# Varying an antibody against HypC

The target is the bacterial hydrogenase assembly protein HypC: MCLAIPSEIVEIRDQTATIDLAGVRREVSLLLLPEEASVGDYVLVHAGFAIQKIDKEAAEETLLLLEEIAAKENA

The starting antibody Fv, with each chain numbered sequentially: VH: QVQLVQSGAEVKKPGASVKVSCKAFGYTSINAAIHWVRQAPGQGLEWVGWINLVIGLTNYAQKFQGRVTMTRDTSISTAYMELSRLRSDDTAVYYCARYAKGSDGTWFIGYWGQGTMVTVSS VL: DIQMTQSPSSVSASVGDRVTIACRASQSVSRFLNWYQQRPGKAPQLLIYAASRLASGVPSRFSGSGSGTDFTLTINSLQPEDFATYYCQQDRSEYITFGGGTKLEIK

Structure prediction before any mutation:
Amino acid sequence: MCLAIPSEIVEIRDQTATIDLAGVRREVSLLLLPEEASVGDYVLVHAGFAIQKIDKEAAEETLLLLEEIAAKENA
Amino acid sequence: QVQLVQSGAEVKKPGASVKVSCKAFGYTSINAAIHWVRQAPGQGLEWVGWINLVIGLTNYAQKFQGRVTMTRDTSISTAYMELSRLRSDDTAVYYCARYAKGSDGTWFIGYWGQGTMVTVSS
Amino acid sequence: DIQMTQSPSSVSASVGDRVTIACRASQSVSRFLNWYQQRPGKAPQLLIYAASRLASGVPSRFSGSGSGTDFTLTINSLQPEDFATYYCQQDRSEYITFGGGTKLEIK
């Protein structure tokens, strides 16, 4: 199971961001992100950190795959 | 159109546990969280917690830490809330609710189940 | 915890009236403030999200305003179906909280 979960940045304050993590809001640190972040960016989140920016299409594909895996584990 | 259907009313004694189910009908993004909100008779709305259906992450209001467990079965689009060591002040209607995404990308609680009455009496 | 305080707790009004309901957060919730209508015996229904956005199917006589800590729900030209209890709710943090509710009653 991939531990890096796609999330959308909805607000930024200093070195923290509020993200929508698969339908819920959380705060994450931007300290490990190697580039500047903006509201509307998608990021991979691991252990409370944004670690990489990704595009929206890649984020949606990853979430669909995680959904498919979760459905198989419960079948 | 998303519809959330909850399990039926429960009557329990103090000290027991209750498990309420919430089944989603109709297509929606499985990546949305399910929230549980309760309402004691004549009182306001009180958030219990959420579970993300895909990754299984949960978050519980501090008041319920240690007494509530939320689980899911994504193969049947169902979320569960179990509340243990019941007390009379846990008597309430328990709602499940699902987040929806607005056209501007903002998430909000947009779909509600019909509610499940849980009565705790000696 | 972000505490949400609604006022008034109840209001009596007539059909056709303009009604305002206030909601105050103990700390900034930015625009992450939602309003719900709940009729007796029914589940809550979303009216307003993101402080000012109308949910689908909600009549334009409803409006929301505010940002940060102070928010208002306004109902213009009150209709018979609007007599219900109204709740504000913040979802800025992962710990969601609701206001205490405002009961709107017919005079």

All structures and outcomes here are computed predictions, untested by experiment.

## Round 1: heavy-chain Ile31 and Gly33

What comes of mutating heavy-chain asparagine 31 to isoleucine and alanine 33 to glycine?

Predicted affinity is about unchanged, so the starting design remains the template, the best so far. Ile31 gains contact with target Leu63 and Glu67 but loses a backbone hydrogen bond to Gly23, while Gly33 no longer grazes target Val24. These changes may cancel.

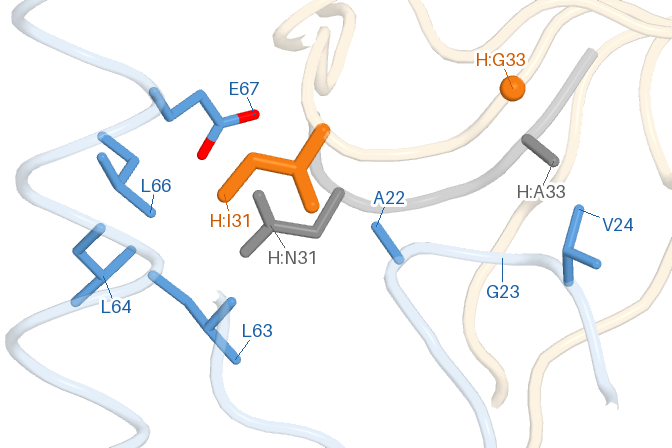
Heavy-chain Ile31 and Gly33 near target Ala22, Leu63 and Glu67, with old side chains gray, new ones orange and target residues blue. These views use one predicted model apiece and draw its polar contacts as dashes; a bond that most other predictions lack is treated as absent in the text.

## Round 2: heavy-chain Met31 and Ile52

What about heavy-chain asparagine 31 to methionine with asparagine 52 to isoleucine?

The predicted gain is large, and this becomes the template. The asparagines hydrogen-bonded to the target backbone at Gly23 and Ala22. Now Met31 rests on target Leu63, and Ile52 on target Leu21 and Val24. Nonpolar side chains probably suit these greasy surfaces, though neither mutation is tested alone.

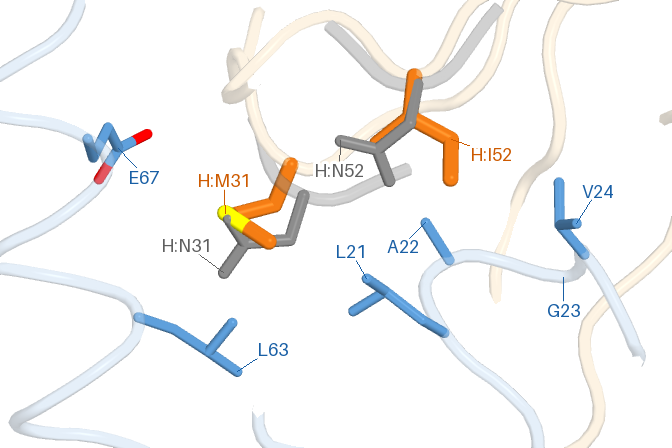
Heavy-chain Met31 and Ile52 with target Leu21, Val24 and Leu63.

## Round 3: heavy-chain Thr52 and light-chain Met32

How does heavy-chain isoleucine 52 to threonine fare alongside light-chain phenylalanine 32 to methionine?

The variant is far less likely to bind, by the model, and is dropped. Ile52 covered target Leu21 and Val24, and Phe32 met target Val10 and Arg25. Disturbing both patches may be responsible, but the variant cannot be placed reliably enough to read its contacts.

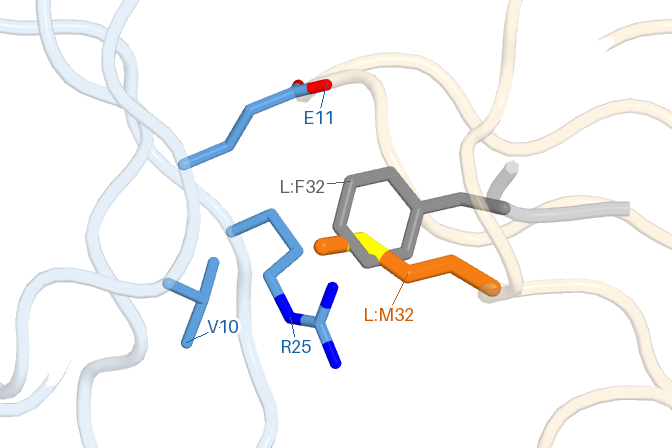
Light-chain Met32 with target Val10, Glu11 and Arg25.

## Round 4: heavy-chain Asn33 and light-chain Tyr30

What follows from heavy-chain alanine 33 to asparagine and light-chain serine 30 to tyrosine?

Predicted affinity decreases, and the template stays. Where alanine only brushed the target, Asn33 hydrogen-bonds to the backbone of target Leu21 and Ala22. However, Tyr30 replaces a hydrogen bond to target Glu11 with packing, and light-chain Arg92 loses its salt bridge to that glutamate.

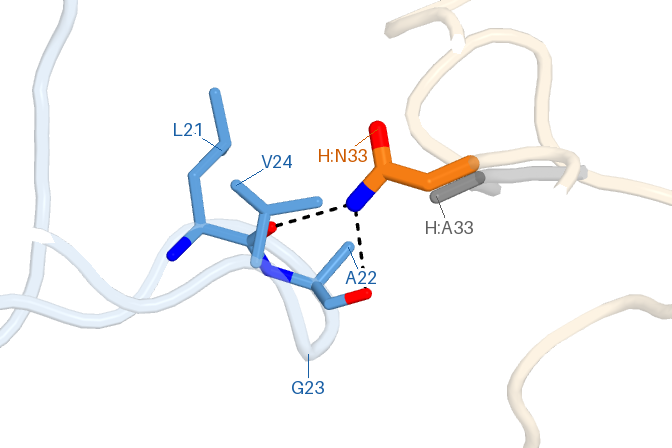
Heavy-chain Asn33 with target Leu21, Ala22 and Val24.

## Round 5: heavy-chain Val33 and light-chain Tyr30

And if heavy-chain alanine 33 to valine accompanies light-chain serine 30 to tyrosine?

This too is a predicted loss and is set aside. Val33 lies against target Ala22 and Val24. Target Glu11 gains a salt bridge from light-chain Arg31 but again loses its bonds to light-chain positions 30 and 92. The shared tyrosine is a suspect, as is extra bulk at heavy-chain position 33.

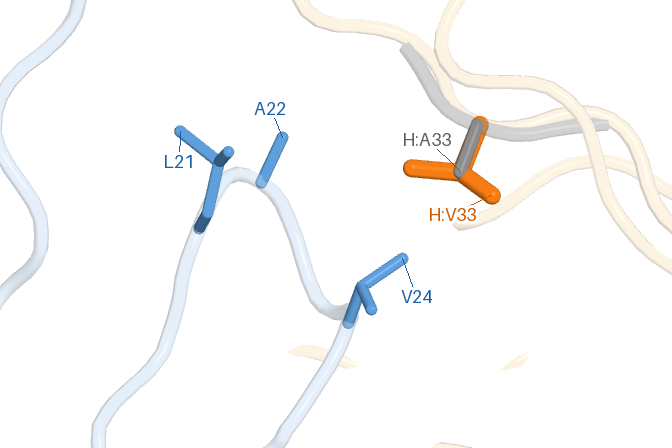
Heavy-chain Val33 near target Ala22 and Val24, with the old binder overlaid on the new pose.

## Round 6: heavy-chain Trp31 and Tyr50

What do heavy-chain methionine 31 to tryptophan and tryptophan 50 to tyrosine do?

Predicted binding hardly moves, so the template stands. Trp31 reaches beyond target Leu63 to Ile5, Leu21, Leu66 and Glu67, while heavy-chain Val54 loses target Leu66. Tyr50 keeps the contact with target Val24. Touching more of the target need not improve a design.

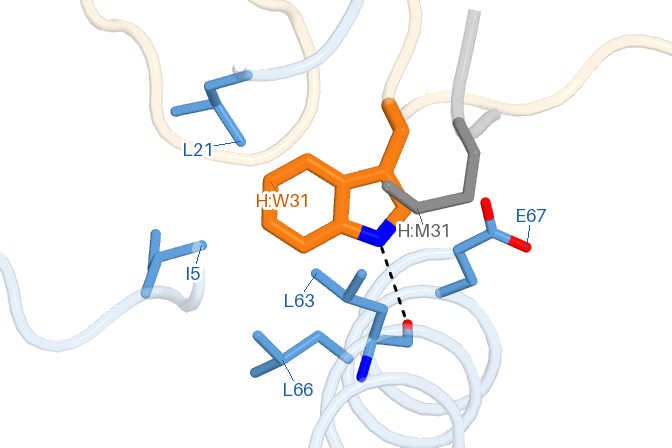
Heavy-chain Trp31 with target Ile5, Leu21, Leu63, Leu66 and Glu67.

## Round 7: heavy-chain Asn30 and light-chain Trp91

Where does heavy-chain isoleucine 30 to asparagine lead, paired with light-chain aspartate 91 to tryptophan?

The pair is predicted to weaken binding and is not kept. Asn30 trades packing on target Glu67 for a hydrogen bond. Trp91 leans on target Arg25, giving up aspartate's salt bridge and backbone hydrogen bond, and heavy-chain Trp107 also loses its bond there. Removing that arginine's countercharge plausibly contributes.

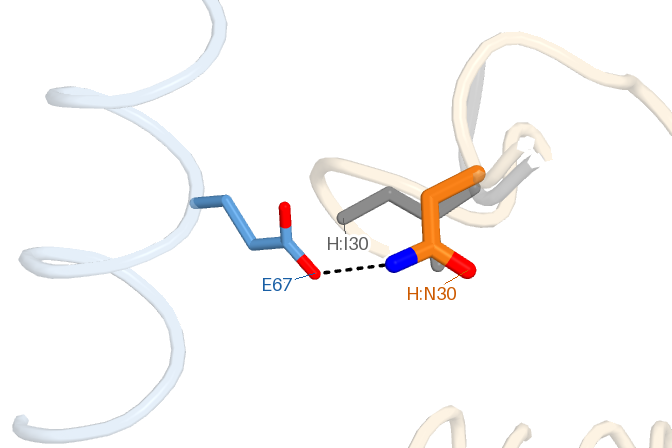
Heavy-chain Asn30 near target Glu67, with the old binder overlaid on the new pose.

## Round 8: heavy-chain Tyr50 and Ala52

How about heavy-chain tryptophan 50 to tyrosine with isoleucine 52 to alanine?

Predicted affinity decreases, leaving the template in place. Tyr50 still meets target Val24, but Ala52 loses isoleucine's hold on target Leu21 and Val24. Since Tyr50 appeared tolerable in round 6, the short alanine is the likelier cause.

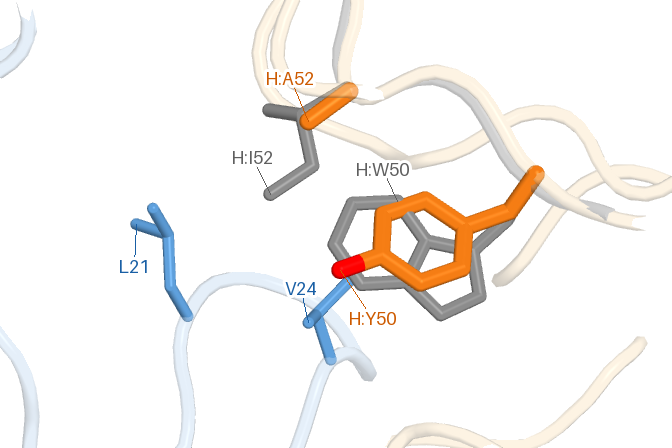
Heavy-chain Tyr50 and Ala52 with target Leu21 and Val24.

## Round 9: heavy-chain Lys107 and light-chain Ser32

What results from heavy-chain tryptophan 107 to lysine and light-chain phenylalanine 32 to serine?

The model finds binding less likely, and both are discarded. Lys107 forms a salt bridge with target Asp20 but lacks tryptophan's contacts with target Ala22 and Arg25. Ser32 leaves target Val10 and only skims Arg25, which loses its salt bridge to light-chain Asp91. The new charge pair apparently cannot repay these losses.

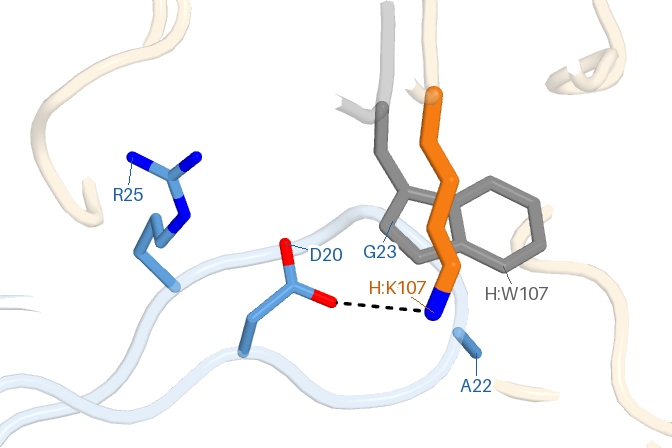
Heavy-chain Lys107 with target Asp20, Gly23 and Arg25.

## Round 10: heavy-chain Arg29 and Asn31

What happens with heavy-chain serine 29 to arginine and methionine 31 to asparagine?

Predicted affinity increases, giving a new template. Serine hydrogen-bonded to target Glu67, whereas the longer, positive Arg29 forms salt bridges with target Glu60 and Glu67, a plausible match for this acidic helix. Asn31 retains contact with target Leu63, now joined by heavy-chain Val54, and heavy-chain Ala33 gains a backbone hydrogen bond to target Ala22. Either mutation could contribute.

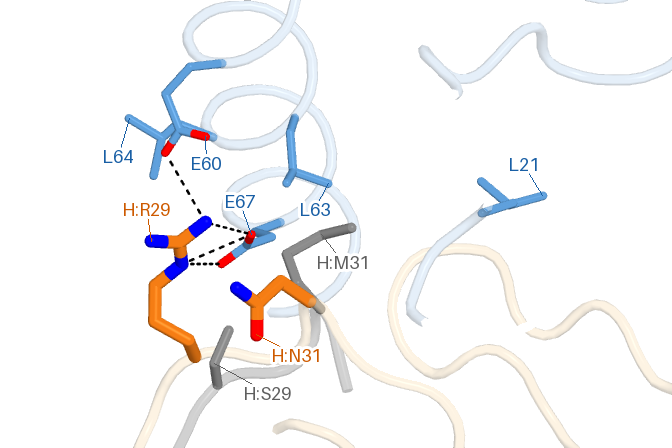
Heavy-chain Arg29 and Asn31 with target Glu60, Leu63 and Glu67.

## Round 11: heavy-chain Ser29 and Tyr107

How do heavy-chain arginine 29 to serine and tryptophan 107 to tyrosine compare with this template?

They bring a predicted loss and are left behind. Ser29 forfeits the salt bridges to the target helix. Tyr107 preserves tryptophan's contacts except that with target Asp20. The two effects cannot be separated.

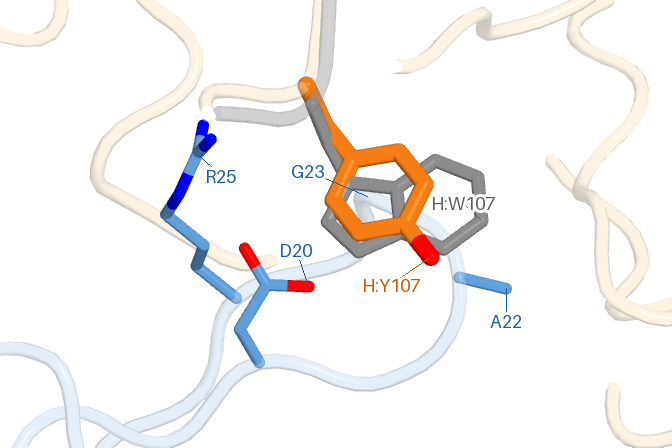
Heavy-chain Tyr107 with target Asp20, Ala22, Gly23 and Arg25.

## Round 12: heavy-chain Leu55 and light-chain Pro32

What of heavy-chain isoleucine 55 to leucine with light-chain phenylalanine 32 to proline?

Binding is predicted to weaken, so the template holds. Leu55 touches target Ile5 as isoleucine did. Pro32 loses target Val10 and scarcely reaches Arg25, while light-chain Ser30 loses its hydrogen bond to target Glu11. As in rounds 3 and 9, the missing phenyl ring may matter.

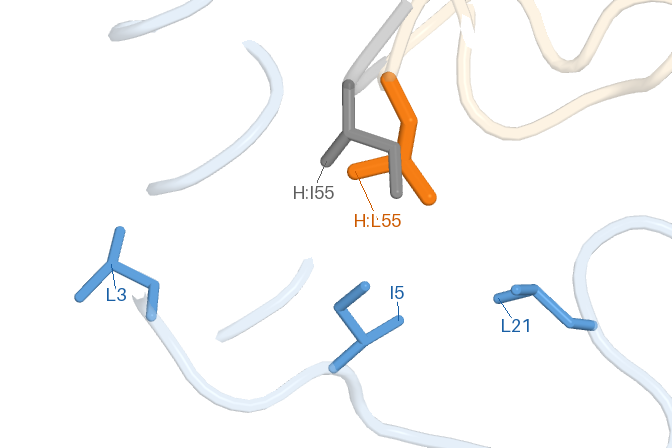
Heavy-chain Leu55 with target Leu3, Ile5 and Leu21.

## Round 13: heavy-chain Ser29 and Leu107

What if heavy-chain arginine 29 to serine comes with tryptophan 107 to leucine?

Predicted affinity decreases, and neither is retained. Ser29 merely grazes target Glu67. Leu107 gives up target Asp20, Ala22 and Gly23 and the backbone hydrogen bond to Arg25, suggesting that a broad ring covers this turn better.

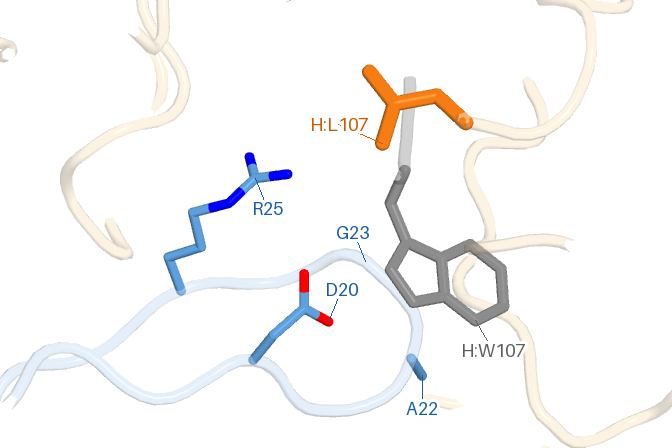
Heavy-chain Leu107 with target Asp20, Ala22, Gly23 and Arg25.

## Round 14: heavy-chain Ser29 and Arg31

What does moving the charge do, through heavy-chain arginine 29 to serine and asparagine 31 to arginine?

It makes binding less likely, by the model, and the template is unchanged. Arg31 takes over the salt bridges to target Glu60 and Glu67 and still touches Leu63, though heavy-chain Val54 no longer does. Such similar contacts do not readily explain the loss.

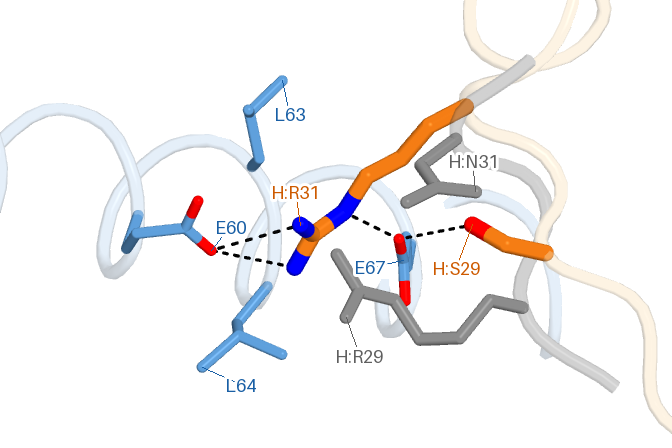
Heavy-chain Ser29 and Arg31 with target Glu60, Leu63 and Glu67.

## Round 15: heavy-chain His30 and Arg31

How does heavy-chain isoleucine 30 to histidine combine with asparagine 31 to arginine?

The result is a predicted loss, not carried forward. His30 lacks isoleucine's steady contact with target Glu67. Arg31 pairs with target Glu60 while heavy-chain Arg29 loses that partner, so the arginines may compete.

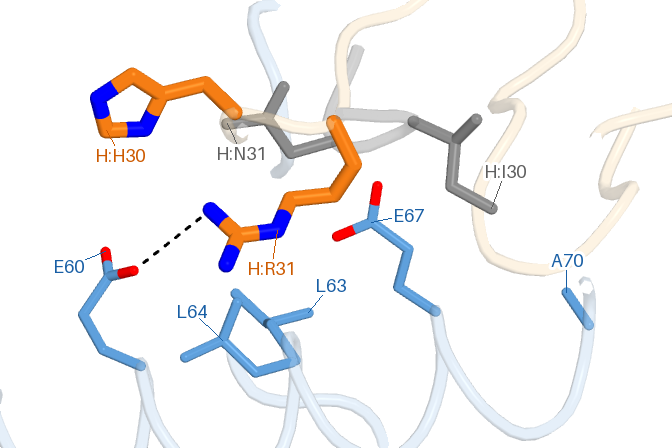
Heavy-chain His30 and Arg31 with target Glu60, Leu63 and Glu67.

## Round 16: heavy-chain Leu30 and Glu57

What is the effect of heavy-chain isoleucine 30 to leucine and leucine 57 to glutamate?

They are predicted to strengthen binding, and the variant becomes the template. Leu30 stays against target Glu67, adds a backbone hydrogen bond there, and extends to target Ala70 and Ala71. Glu57 forms a salt bridge with target Arg26, which leucine hardly reached. Both shape and charge may help.

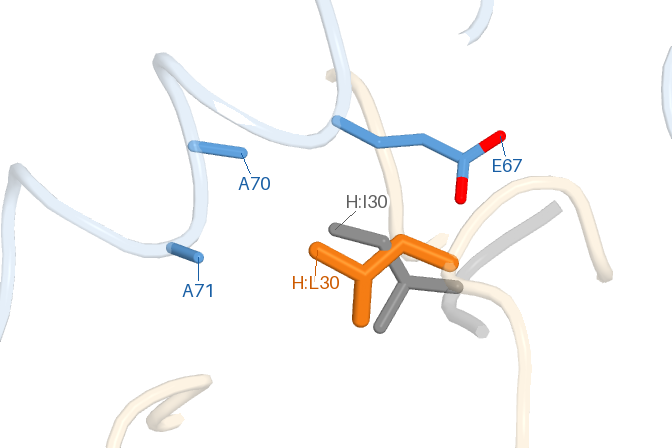
Heavy-chain Leu30 with target Glu67, Ala70 and Ala71.

## Round 17: heavy-chain Ser29 and light-chain Lys92

Where do heavy-chain arginine 29 to serine and light-chain arginine 92 to lysine leave the design?

Predicted affinity is about level, and the template stays. Lys92 keeps the salt bridges to target Glu11 and Glu27, without the hydrogen bond to Thr18. Ser29 replaces arginine's salt bridges with a hydrogen bond to target Glu67, so those bridges seem dispensable in this setting.

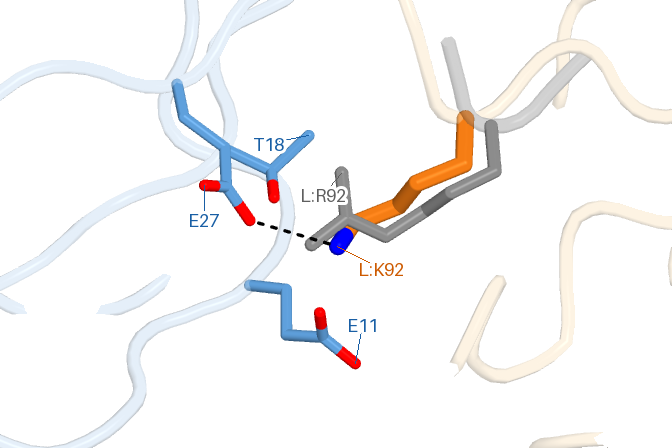
Light-chain Lys92 with target Glu11, Thr18 and Glu27.

## What HypC wants from a binder

The best design overall comes from round 16: VH: QVQLVQSGAEVKKPGASVKVSCKAFGYTRLNAAIHWVRQAPGQGLEWVGWIILVIGETNYAQKFQGRVTMTRDTSISTAYMELSRLRSDDTAVYYCARYAKGSDGTWFIGYWGQGTMVTVSS VL: DIQMTQSPSSVSASVGDRVTIACRASQSVSRFLNWYQQRPGKAPQLLIYAASRLASGVPSRFSGSGSGTDFTLTINSLQPEDFATYYCQQDRSEYITFGGGTKLEIK

With heavy-chain Arg29, Leu30, Ile52 and Glu57, it shows a large predicted gain over the start, and its interface is modelled with confidence.

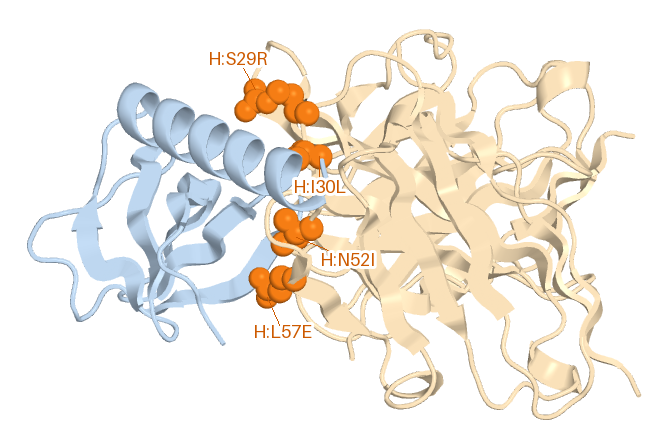
The final complex, with the target pale blue, the binder pale orange and side chains that differ from the start as orange spheres.

The predictions favor nonpolar cover for target Leu21 through Val24, with heavy-chain Ile52, Trp107 and an aromatic residue at heavy-chain position 50. Along the target helix they favor heavy-chain Leu30 and, depending on context, Arg29 facing the glutamates.

On the target's strands, they favor light-chain Phe32 over target Val10 and Arg25, along with complementary charges: heavy-chain Glu57 for target Arg26, light-chain Asp91 for target Arg25, and a positive residue at light-chain position 92 for target Glu11 and Glu27.

They disfavor shrinking heavy-chain residues 52 and 107 or light-chain residue 32, enlarging heavy-chain Ala33 together with light-chain Ser30, and placing arginine at heavy-chain position 31. Because every round pairs mutations, each single-position preference remains an inference.